# A minibinder meets a Nudix hydrolase domain-containing protein

Our starting design is a 64-residue minibinder, built largely of strands, that lies across the loops and helices of its target, a Nudix hydrolase domain-containing protein. Every structure and outcome here is a computer prediction, untested by experiment.

Target: MPKRSAGILMYRGAGTALELLLVHPGGPFWAKKDDGAWSIPKGEYQPDEEPLACARREFAEELGQAPPQGGYVDLGEVRQRGRKTIAAFGVTGDFEPAALKSVAFEMEWPPRSGRMQSFPEVDRVAWFPPEAARTKILARQIPFIDRLLDRLT

Starting design: MRQRARLIGPADPADRRDLPKDATVDDVDIYIDSETINEDGNTILTVYIKYEGEDYYYILEMDN

Backbone model:
Amino acid sequence: MPKRSAGILMYRGAGTALELLLVHPGGPFWAKKDDGAWSIPKGEYQPDEEPLACARREFAEELGQAPPQGGYVDLGEVRQRGRKTIAAFGVTGDFEPAALKSVAFEMEWPPRSGRMQSFPEVDRVAWFPPEAARTKILARQIPFIDRLLDRLT
Amino acid sequence: MRQRARLIGPADPADRRDLPKDATVDDVDIYIDSETINEDGNTILTVYIKYEGEDYYYILEMDN
Repeated sequence: MPKRSAGILMYRGAGTALELLLVHPGGPFWAKKDDGAWSIPKGEYQPDEEPLACARREFAEELGQAPPQGGYVDLGEVRQRGRKTIAAFGVTGDFEPAALKSVAFEMEWPPRSGRMQSFPEVDRVAWFPPEAARTKILARQIPFIDRLLDRLT
Repeated sequence: MRQRARLIGPADPADRRDLPKDATVDDVDIYIDSETINEDGNTILTVYIKYEGEDYYYILEMDN
């Protein structure tokens, strides 16, 4: 069964002041990882969900604030290994990192302990200029940055 | 973004030691030893977790 995810690449500013909003995954396996560990806010489709609707819902769940109502540009998809895909949409907007309020997930920690612990889906959010964003973001998502920059020129 | 990790088993069947149940995230260092993709597109990680001078090895399936 193909897994489909959709997400939002929010940006602000222009030219040399352009910044991109990325999120850092919560949980023990990524807590101390930085470069190459950041992502656009994204998640898997619910049944019969349209891509942009999914991307907007996941943004709100992961960051705790609704994304803009409109002004989205389609950044296409990237293919992950196997049958997974990520669709992305660019939008101008603003977000205050100190206001981050992410939904949580549970996982067994430590492994095989029988103890379930709760962690935020997103533990950090930040604005990055494009070159820094390329260093921070998961490598498979770099094309979304390039496509956004192409659309803005 | 969802980070869902499921334990598949110990990386070495002959070494089944587990982290103590009171180990916290701050107490450990986690390293990825290898990474592959299964047929469902999920990432399979072999990790080792350092805790108090010992290494603990696990195989995980990640859905991210």

Binder residues Ala5, Val25, Ile30, Leu60 and Met62 cover a nonpolar patch made of target Pro28, Phe29, Trp30 and Trp109. At one end of the binder, Met1 pairs its backbone with target Lys42; near the other, Asp63 forms salt bridges with target Lys3 and Lys84.

Each candidate is made from, and compared with, the working design, meaning the best so far. Residues belong to the binder unless marked as the target's.

## Glutamine in place of Leu7, glutamate in place of Asp15, glutamine in place of Asp26

Q: Leu7, on the first strand, rests against target Arg112, while neither aspartate keeps a target contact. What do these substitutions do to affinity?

A: They are predicted to raise it, and all are kept. Gln7 lies against target Pro111 and Arg112 and hydrogen-bonds to the latter's backbone. That bond may help, though we cannot divide the credit.

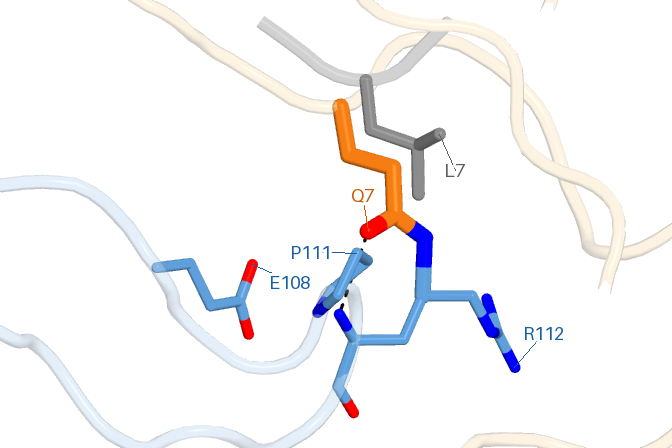
Glutamine in place of Leu7 near target Pro111 and Arg112, with the old side chain gray, the new one orange and target residues blue. The close-ups each come from a single predicted structure, whose polar contacts are dashed; a bond that most other predictions lack is treated as absent in the text.

## Arginine in place of Pro10, asparagine in place of Leu60

Q: Pro10 has no lasting target contact, and Leu60, on the fifth strand, leans on target Phe29. Would this pair be a step backward?

A: No, a large predicted step forward, and both join the working design. Asn60 stays against target Phe29 and adds a hydrogen bond to target Trp30, while Arg10 finds no steady partner. A small amide plausibly suits this aromatic patch, but removing proline may also let the first strand settle differently.

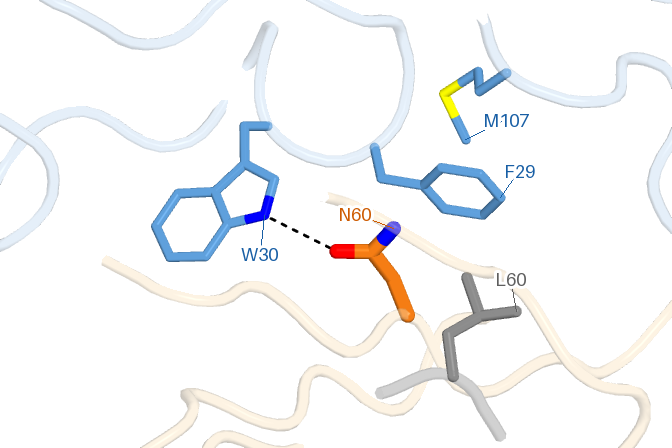
Asparagine in place of Leu60 near target Phe29 and Trp30, with the old binder overlaid on the new pose.

## Leucine in place of Gln7, alanine in place of Asp22

Q: Gln7 now only grazes target Arg112, as second-strand Asp22 does target Arg115. Is this pair affinity-enhancing, affinity-reducing or affinity-neutral?

A: Affinity-enhancing, by prediction, so both carry forward. The restored Leu7 rests on target Arg112, Ala22 brushes target Lys32, and Gln26 gains a hydrogen bond to target Gln117. Leucine may suit arginine's hydrocarbon stem, and glutamine at position 7 is evidently dispensable.

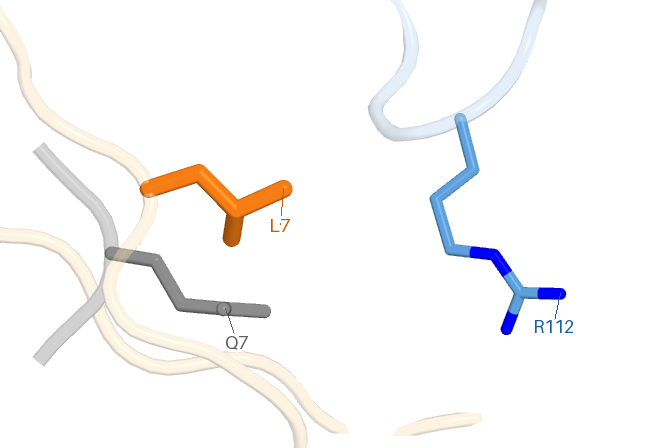
Leucine in place of Gln7 near target Arg112, with the old binder overlaid on the new pose.

## Valine in place of Ile37, threonine in place of Tyr51

Q: Third-strand Ile37 meets target Arg81, and fourth-strand Tyr51 covers target Pro110 and Pro111. What does shrinking both do to affinity?

A: It reduces predicted affinity. Val37 still reaches target Arg81, but Thr51 keeps only target Pro111. Aromatic rings stack well against proline, and threonine is probably too small to span this pair.

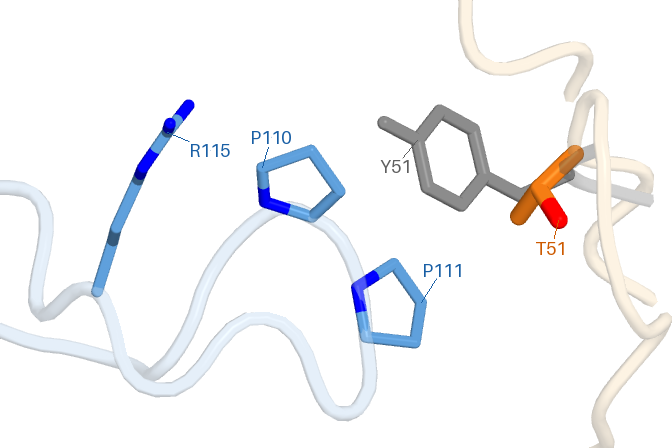
Threonine in place of Tyr51 near target Pro110 and Pro111.

## Arginine in place of Val25 and of Asp40, phenylalanine in place of Tyr58

Q: Val25 sits against target Pro28 and Trp109, loop residue Asp40 against target Lys3, and Tyr58 against target Phe29, Trp109 and Pro111. Would these substitutions set the binder back?

A: Yes, modelled binding worsens. Arg25 and Phe58 both lose target Trp109, and Arg40 hovers near target Lys3, Arg81 and Lys84. Either the reduced tryptophan coverage or the crowding of positive charges could be responsible.

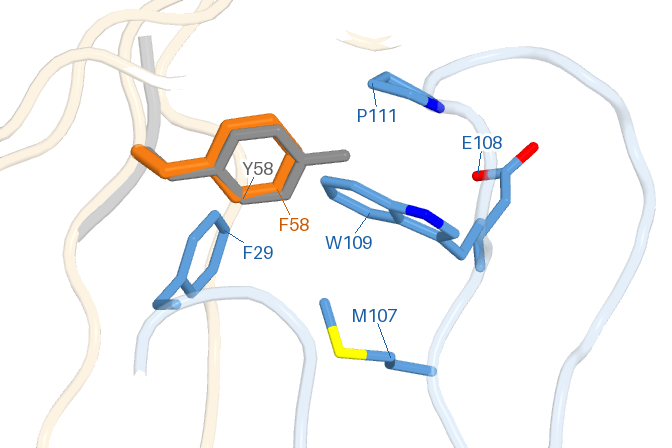
Phenylalanine in place of Tyr58 near target Phe29, Trp109 and Pro111.

## Leucine in place of Ala22, arginine in place of Met62

Q: Ala22 just reaches target Lys32, and fifth-strand Met62 nestles against target Pro25 and Trp30. Do we class this pair as enhancing, reducing or neutral?

A: Affinity-reducing, as computed. Leu22 settles against target Lys32 and Arg62 keeps methionine's partners, but Leu45 loses target Phe29 and Lys33. A charge in this nonpolar spot may disturb the packing nearby.

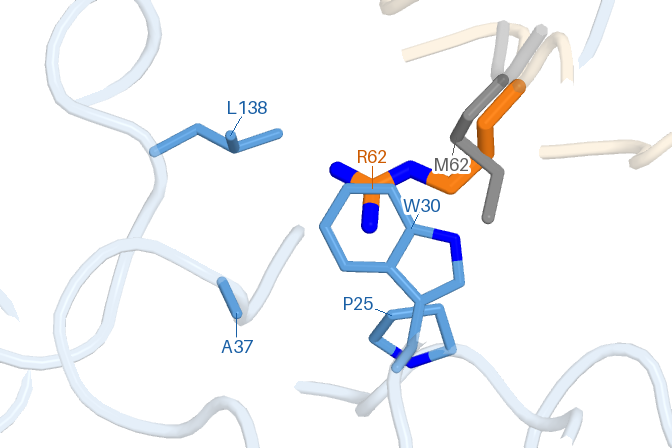
Arginine in place of Met62 near target Pro25 and Trp30.

## Aspartate in place of Gln26, arginine in place of Met62

Q: Loop residue Gln26 touches target Trp109 and hydrogen-bonds to target Gln117, while Met62 lies on target Pro25 and Trp30. What happens to affinity with this pairing?

A: It is predicted to fall. Asp26 hydrogen-bonds to target Trp109 but gives up target Gln117. Arg62 keeps its neighbors, yet Leu45 loses the same contacts again. The repetition casts suspicion on arginine without isolating it.

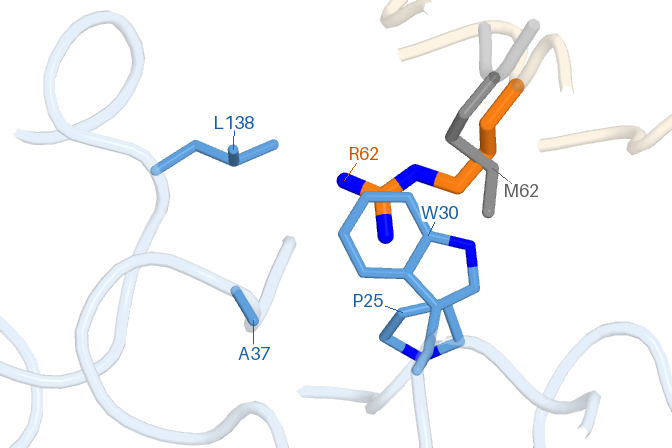
Arginine in place of Met62 among target Pro25, Trp30, Ala37 and Leu138.

## Leucine in place of Glu35, valine in place of Ile37

Q: Along the third strand, Glu35 forms a salt bridge with target Lys33, and Ile37 leans on target Arg81. Would changing both be a step backward?

A: Yes, binding is expected to weaken. Leu35 cannot form the bridge, and Val37 leaves target Arg81, merely skimming target Arg140. Both losses may count, although valine does reach target Arg81 in the earlier candidate.

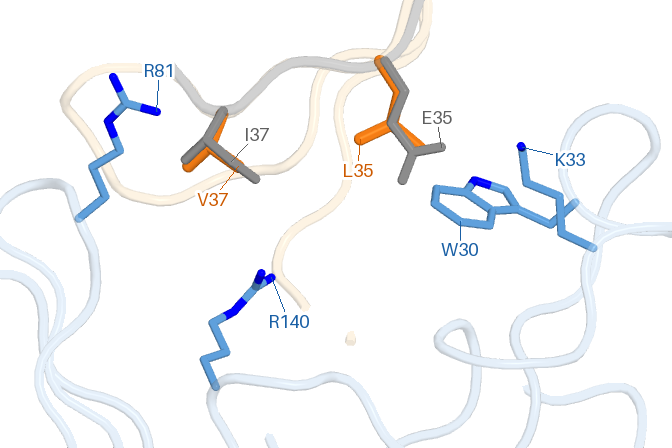
Leucine in place of Glu35 and valine in place of Ile37 near target Lys33, Arg81 and Arg140.

## Glutamate in place of Gln3, phenylalanine in place of Leu45

Q: Gln3 hydrogen-bonds to the backbone of target Gly26 and touches target Phe105. Fourth-strand Leu45 fits among target Phe29, Trp30 and Lys33. Is this candidate enhancing, reducing or neutral?

A: The prediction is affinity-reducing. Phe45 keeps leucine's partners, whereas Glu3 loses the hydrogen bond. Glutamate lacks glutamine's hydrogen-bond donor, which may explain this, though the bulkier ring could also contribute.

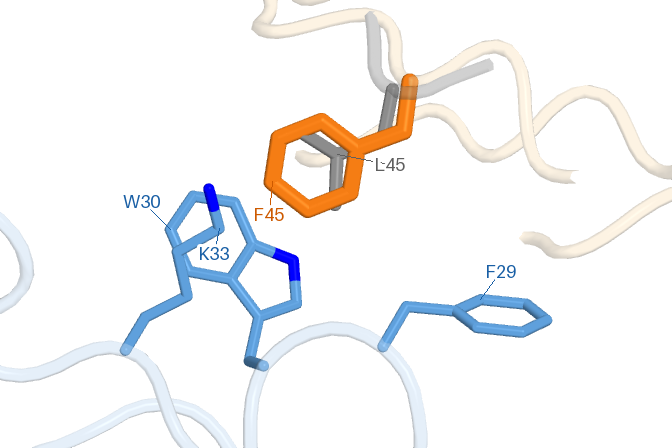
Phenylalanine in place of Leu45 near target Phe29, Trp30 and Lys33.

## Phenylalanine in place of Leu7, asparagine in place of Tyr51

Q: Leu7 and Tyr51 face the same target loop, at its Arg112 and its Pro110 and Pro111 respectively. What do these substitutions do to affinity?

A: They lower computed affinity. Phe7 retains target Arg112, but Asn51 loses target Pro110, and Tyr58 loses target Trp109. Once more, a small polar side chain seems a poor cover for the prolines.

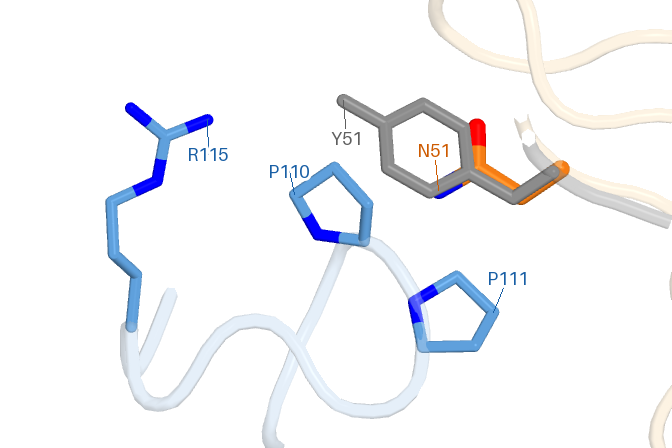
Asparagine in place of Tyr51 near target Pro110 and Pro111.

## Tryptophan in place of Thr43, serine in place of Asn64

Q: Fourth-strand Thr43 touches target Trp30. The terminal Asn64 rests on target Leu138 and hydrogen-bonds with target Arg140 and Gln141. Would the binder lose ground here?

A: Yes, predicted binding worsens greatly. Trp43 spans target Trp30 and Leu138, while Ser64 abandons the old partners to bond with target Gln80. The big ring may displace the tail, or serine may be too short to hold it there.

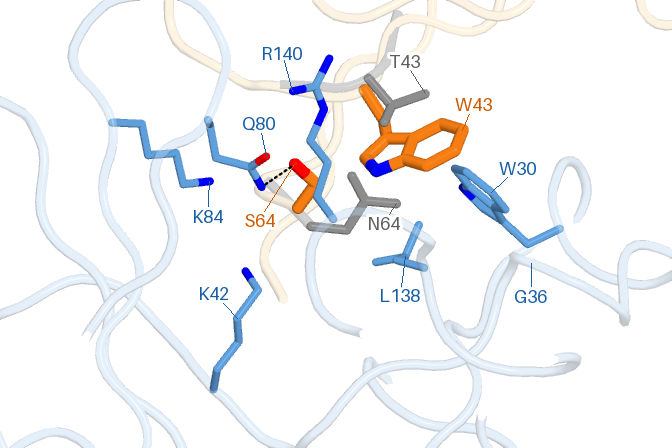
Tryptophan in place of Thr43 and serine in place of Asn64 near target Trp30, Gln80 and Leu138.

## Leucine in place of Tyr51, histidine in place of Asn64

Q: Tyr51 covers the target's proline pair, and Asn64 bonds with target Arg140 and Gln141. Which category fits: enhancing, reducing or neutral?

A: Affinity-reducing, in the model. Leu51 hardly reaches the prolines. His64 contacts target Trp30, Leu138 and Gln141 but loses target Arg140. Looser packing and lost hydrogen bonds are both plausible causes.

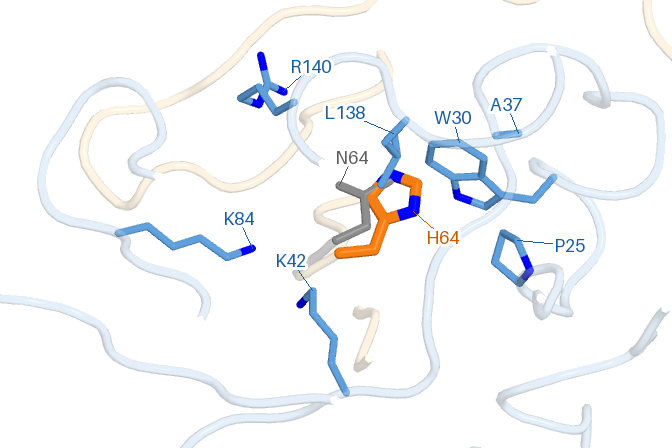
Histidine in place of Asn64 near target Trp30, Leu138 and Arg140.

## Methionine in place of Gln3, aspartate in place of Asn64

Q: Both old amides make hydrogen bonds, Gln3 to target Gly26 and Asn64 to target Arg140. What does replacing them do to affinity?

A: It sharply reduces predicted affinity. Met3 lies against target Pro25, Trp30 and Phe105 without the bond. Asp64 turns to bridge with target Lys42 and Lys84, and Asp63 loses its hold on target Lys42. The adjacent acids seem to compete for that lysine.

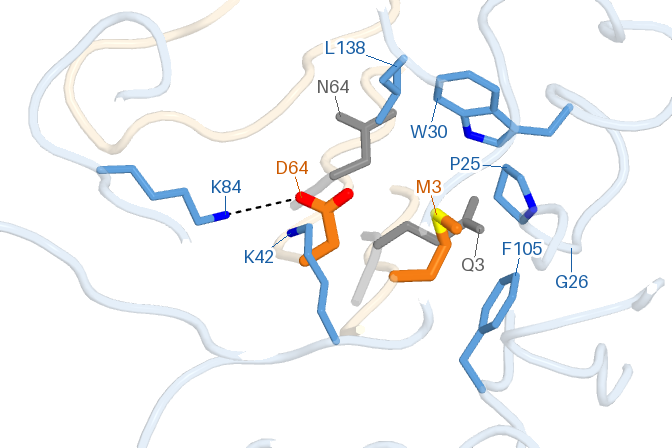
Methionine in place of Gln3 and aspartate in place of Asn64 near target Gly26, Lys42 and Lys84.

## Arginine in place of Leu45, tryptophan in place of Asp63

Q: Leu45 sits among target Phe29, Trp30 and Lys33. Asp63 bridges target Lys42 and Lys84, but lies near the like charge of target Glu44. Would this pair be a step backward?

A: Yes, modelled binding is far weaker. Arg45 bonds to the backbone of target Phe29 and keeps target Trp30, while Glu35 loses its salt bridge. Trp63 engages target Glu44 instead of the lysines. The lost charge pairs probably outweigh any relief from repulsion.

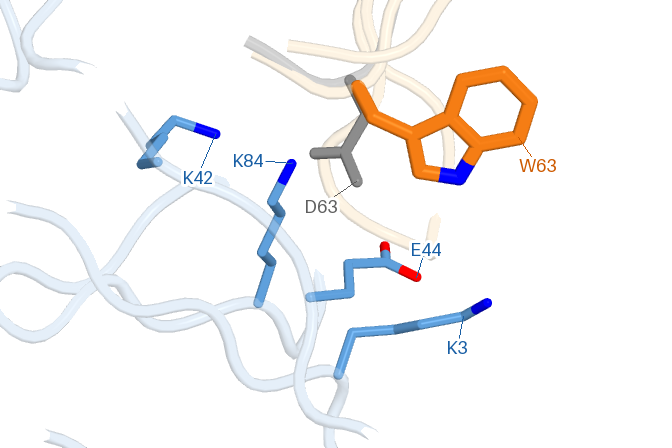
Tryptophan in place of Asp63 near target Lys42, Glu44 and Lys84.

## Glutamine in place of Asn42, tyrosine in place of Val47

Q: On the fourth strand, Asn42 hydrogen-bonds to target Lys84 and Val47 touches target Phe29. Is enlarging both enhancing, reducing or neutral?

A: Strongly affinity-reducing, by prediction. Gln42 has no stable partner. Tyr47 adds a bond to the backbone of target Phe29, but Ile30 and Leu45 lose that residue, suggesting that tyrosine crowds them out.

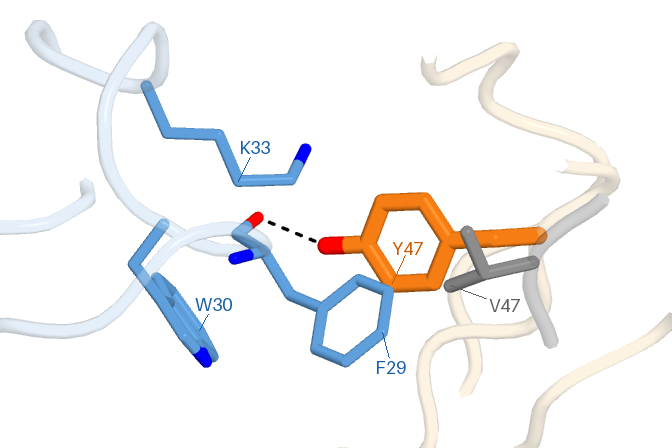
Tyrosine in place of Val47 near target Phe29, Trp30 and Lys33.

## Asparagine in place of Met1, tyrosine in place of Ala5, glutamine in place of Gly41

Q: Met1 tucks against target Pro25 and Ser39, with backbone bonds to target Lys42 and Glu62. Ala5 meets target Phe29 and Met107, and Gly41's backbone bonds to target Gln80 and Arg81. What becomes of affinity?

A: Computed affinity drops steeply, and the binder shifts position. Tyr5 keeps alanine's partners, but Asn1 only skims the target and Gln41 disengages. Losing these backbone anchors may be the cause, or a consequence of added bulk at position 5.

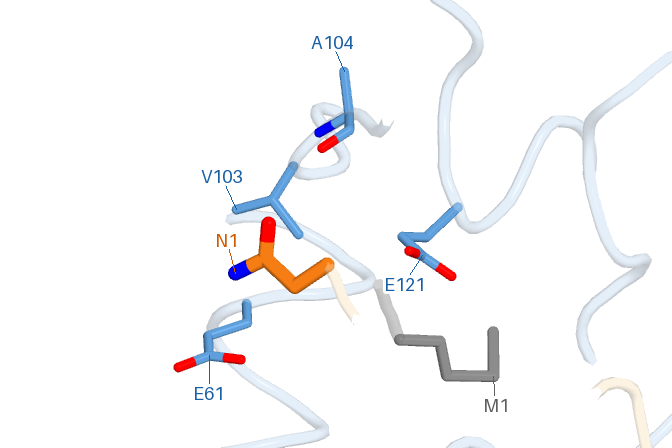
Asparagine in place of Met1 near target Glu61 and Glu121, with the old binder overlaid on the new pose.

## Aspartate in place of Glu39, alanine in place of Asp40

Q: In a binder loop, Glu39 grazes target Arg81, Gly82 and Arg83, and Asp40 rests on target Lys3. Would trimming them be a step backward?

A: No, predicted binding more or less stands still, and the working design stays. Both new residues make only glancing contact. Neither old acid holds a salt bridge, which may explain the tolerance.

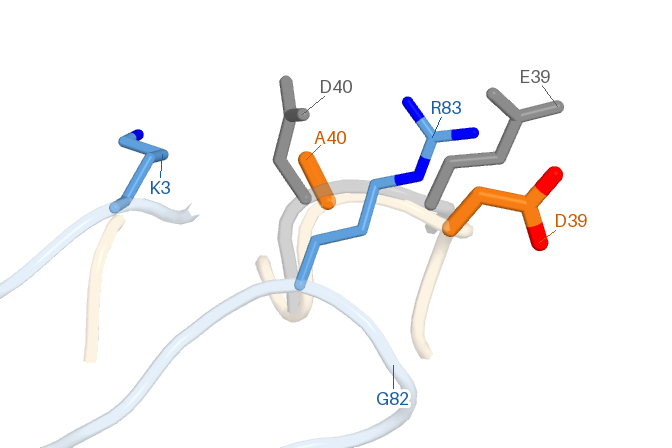
Aspartate in place of Glu39 and alanine in place of Asp40 near target Lys3 and Arg83.

## Leucine in place of Ile37, phenylalanine in place of Tyr51

Q: Ile37 lies along target Arg81, and Tyr51 over target Pro110 and Pro111. Shall we call this pair enhancing, reducing or neutral?

A: About affinity-neutral, as modelled, so it is not adopted. Both new residues keep the old contacts. Position 51 appears to need the ring more than the hydroxyl.

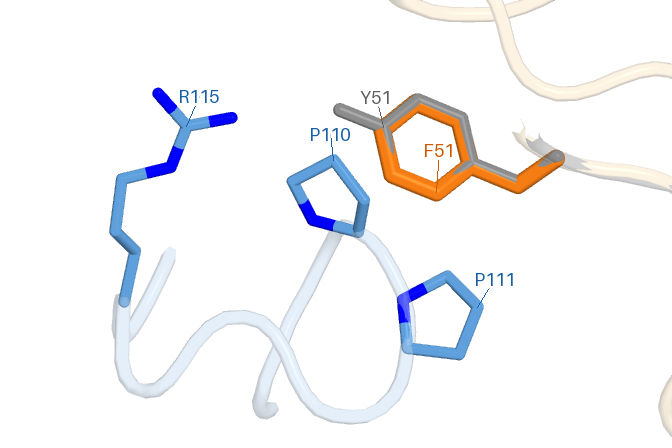
Phenylalanine in place of Tyr51 near target Pro110 and Pro111.

## Asparagine in place of Arg2, threonine in place of Ala5, methionine in place of Asp63

Q: Arg2 brushes target Glu58 and Glu121, Ala5 meets target Phe29 and Met107, and Asp63 pairs with target Lys42 and Lys84. What do these substitutions do to affinity?

A: They are predicted to reduce it greatly. Asn2 has no steady contact, Thr5 keeps alanine's partners, and Met63 scarcely reaches the lysines. Neighboring Asn64 also loses target Leu138. Removing the charge probably loosens the tail, although no candidate changes Asp63 alone.

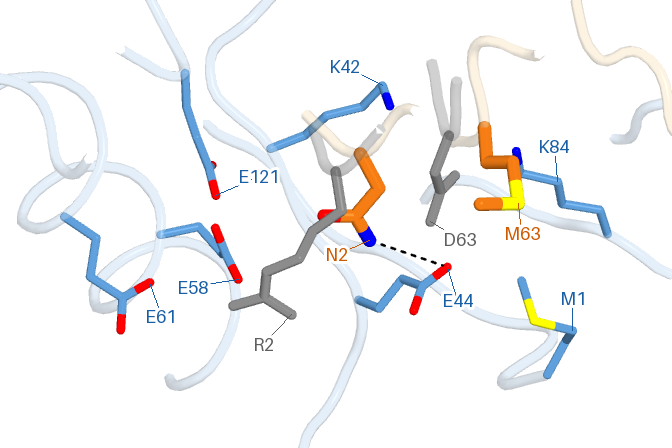
Asparagine in place of Arg2 and methionine in place of Asp63 near target Lys42, Glu58, Lys84 and Glu121.

## What this target wants from a binder

The best design overall is the third candidate, predicted to bind far better than the start. It carries Arg10, Glu15, Ala22, Gln26 and Asn60, with Leu7 restored.

Final design: MRQRARLIGRADPAERRDLPKAATVQDVDIYIDSETINEDGNTILTVYIKYEGEDYYYINEMDN

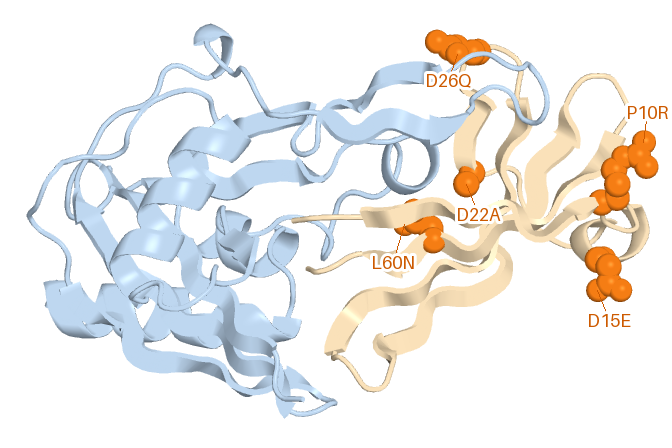
The final complex, with the target pale blue, the binder pale orange and side chains that differ from the start as orange spheres.

Because substitutions always come in groups here, preferences at single positions are inferences. Around target Phe29, Trp30 and Trp109, the predictions favor nonpolar side chains such as Ala5, Val25, Ile30, Leu45, Val47 and Met62, alongside Tyr58 and a hydrogen-bonding Asn60. They favor an aromatic ring at position 51 over the target's prolines, and isoleucine or leucine at 37 against target Arg81.

Around that core, they favor keeping the polar anchors: the backbone bonds of Met1 and Gly41, the amides of Gln3, Asn42 and Asn64, and acids at 35 and 63 facing target lysines. Positions 39 and 40 tolerate trimming. The predictions argue against arginine at 25, 45 or 62, large rings at 5, 43 or 47, losing the charge at 63, and placing a competing acid at 64.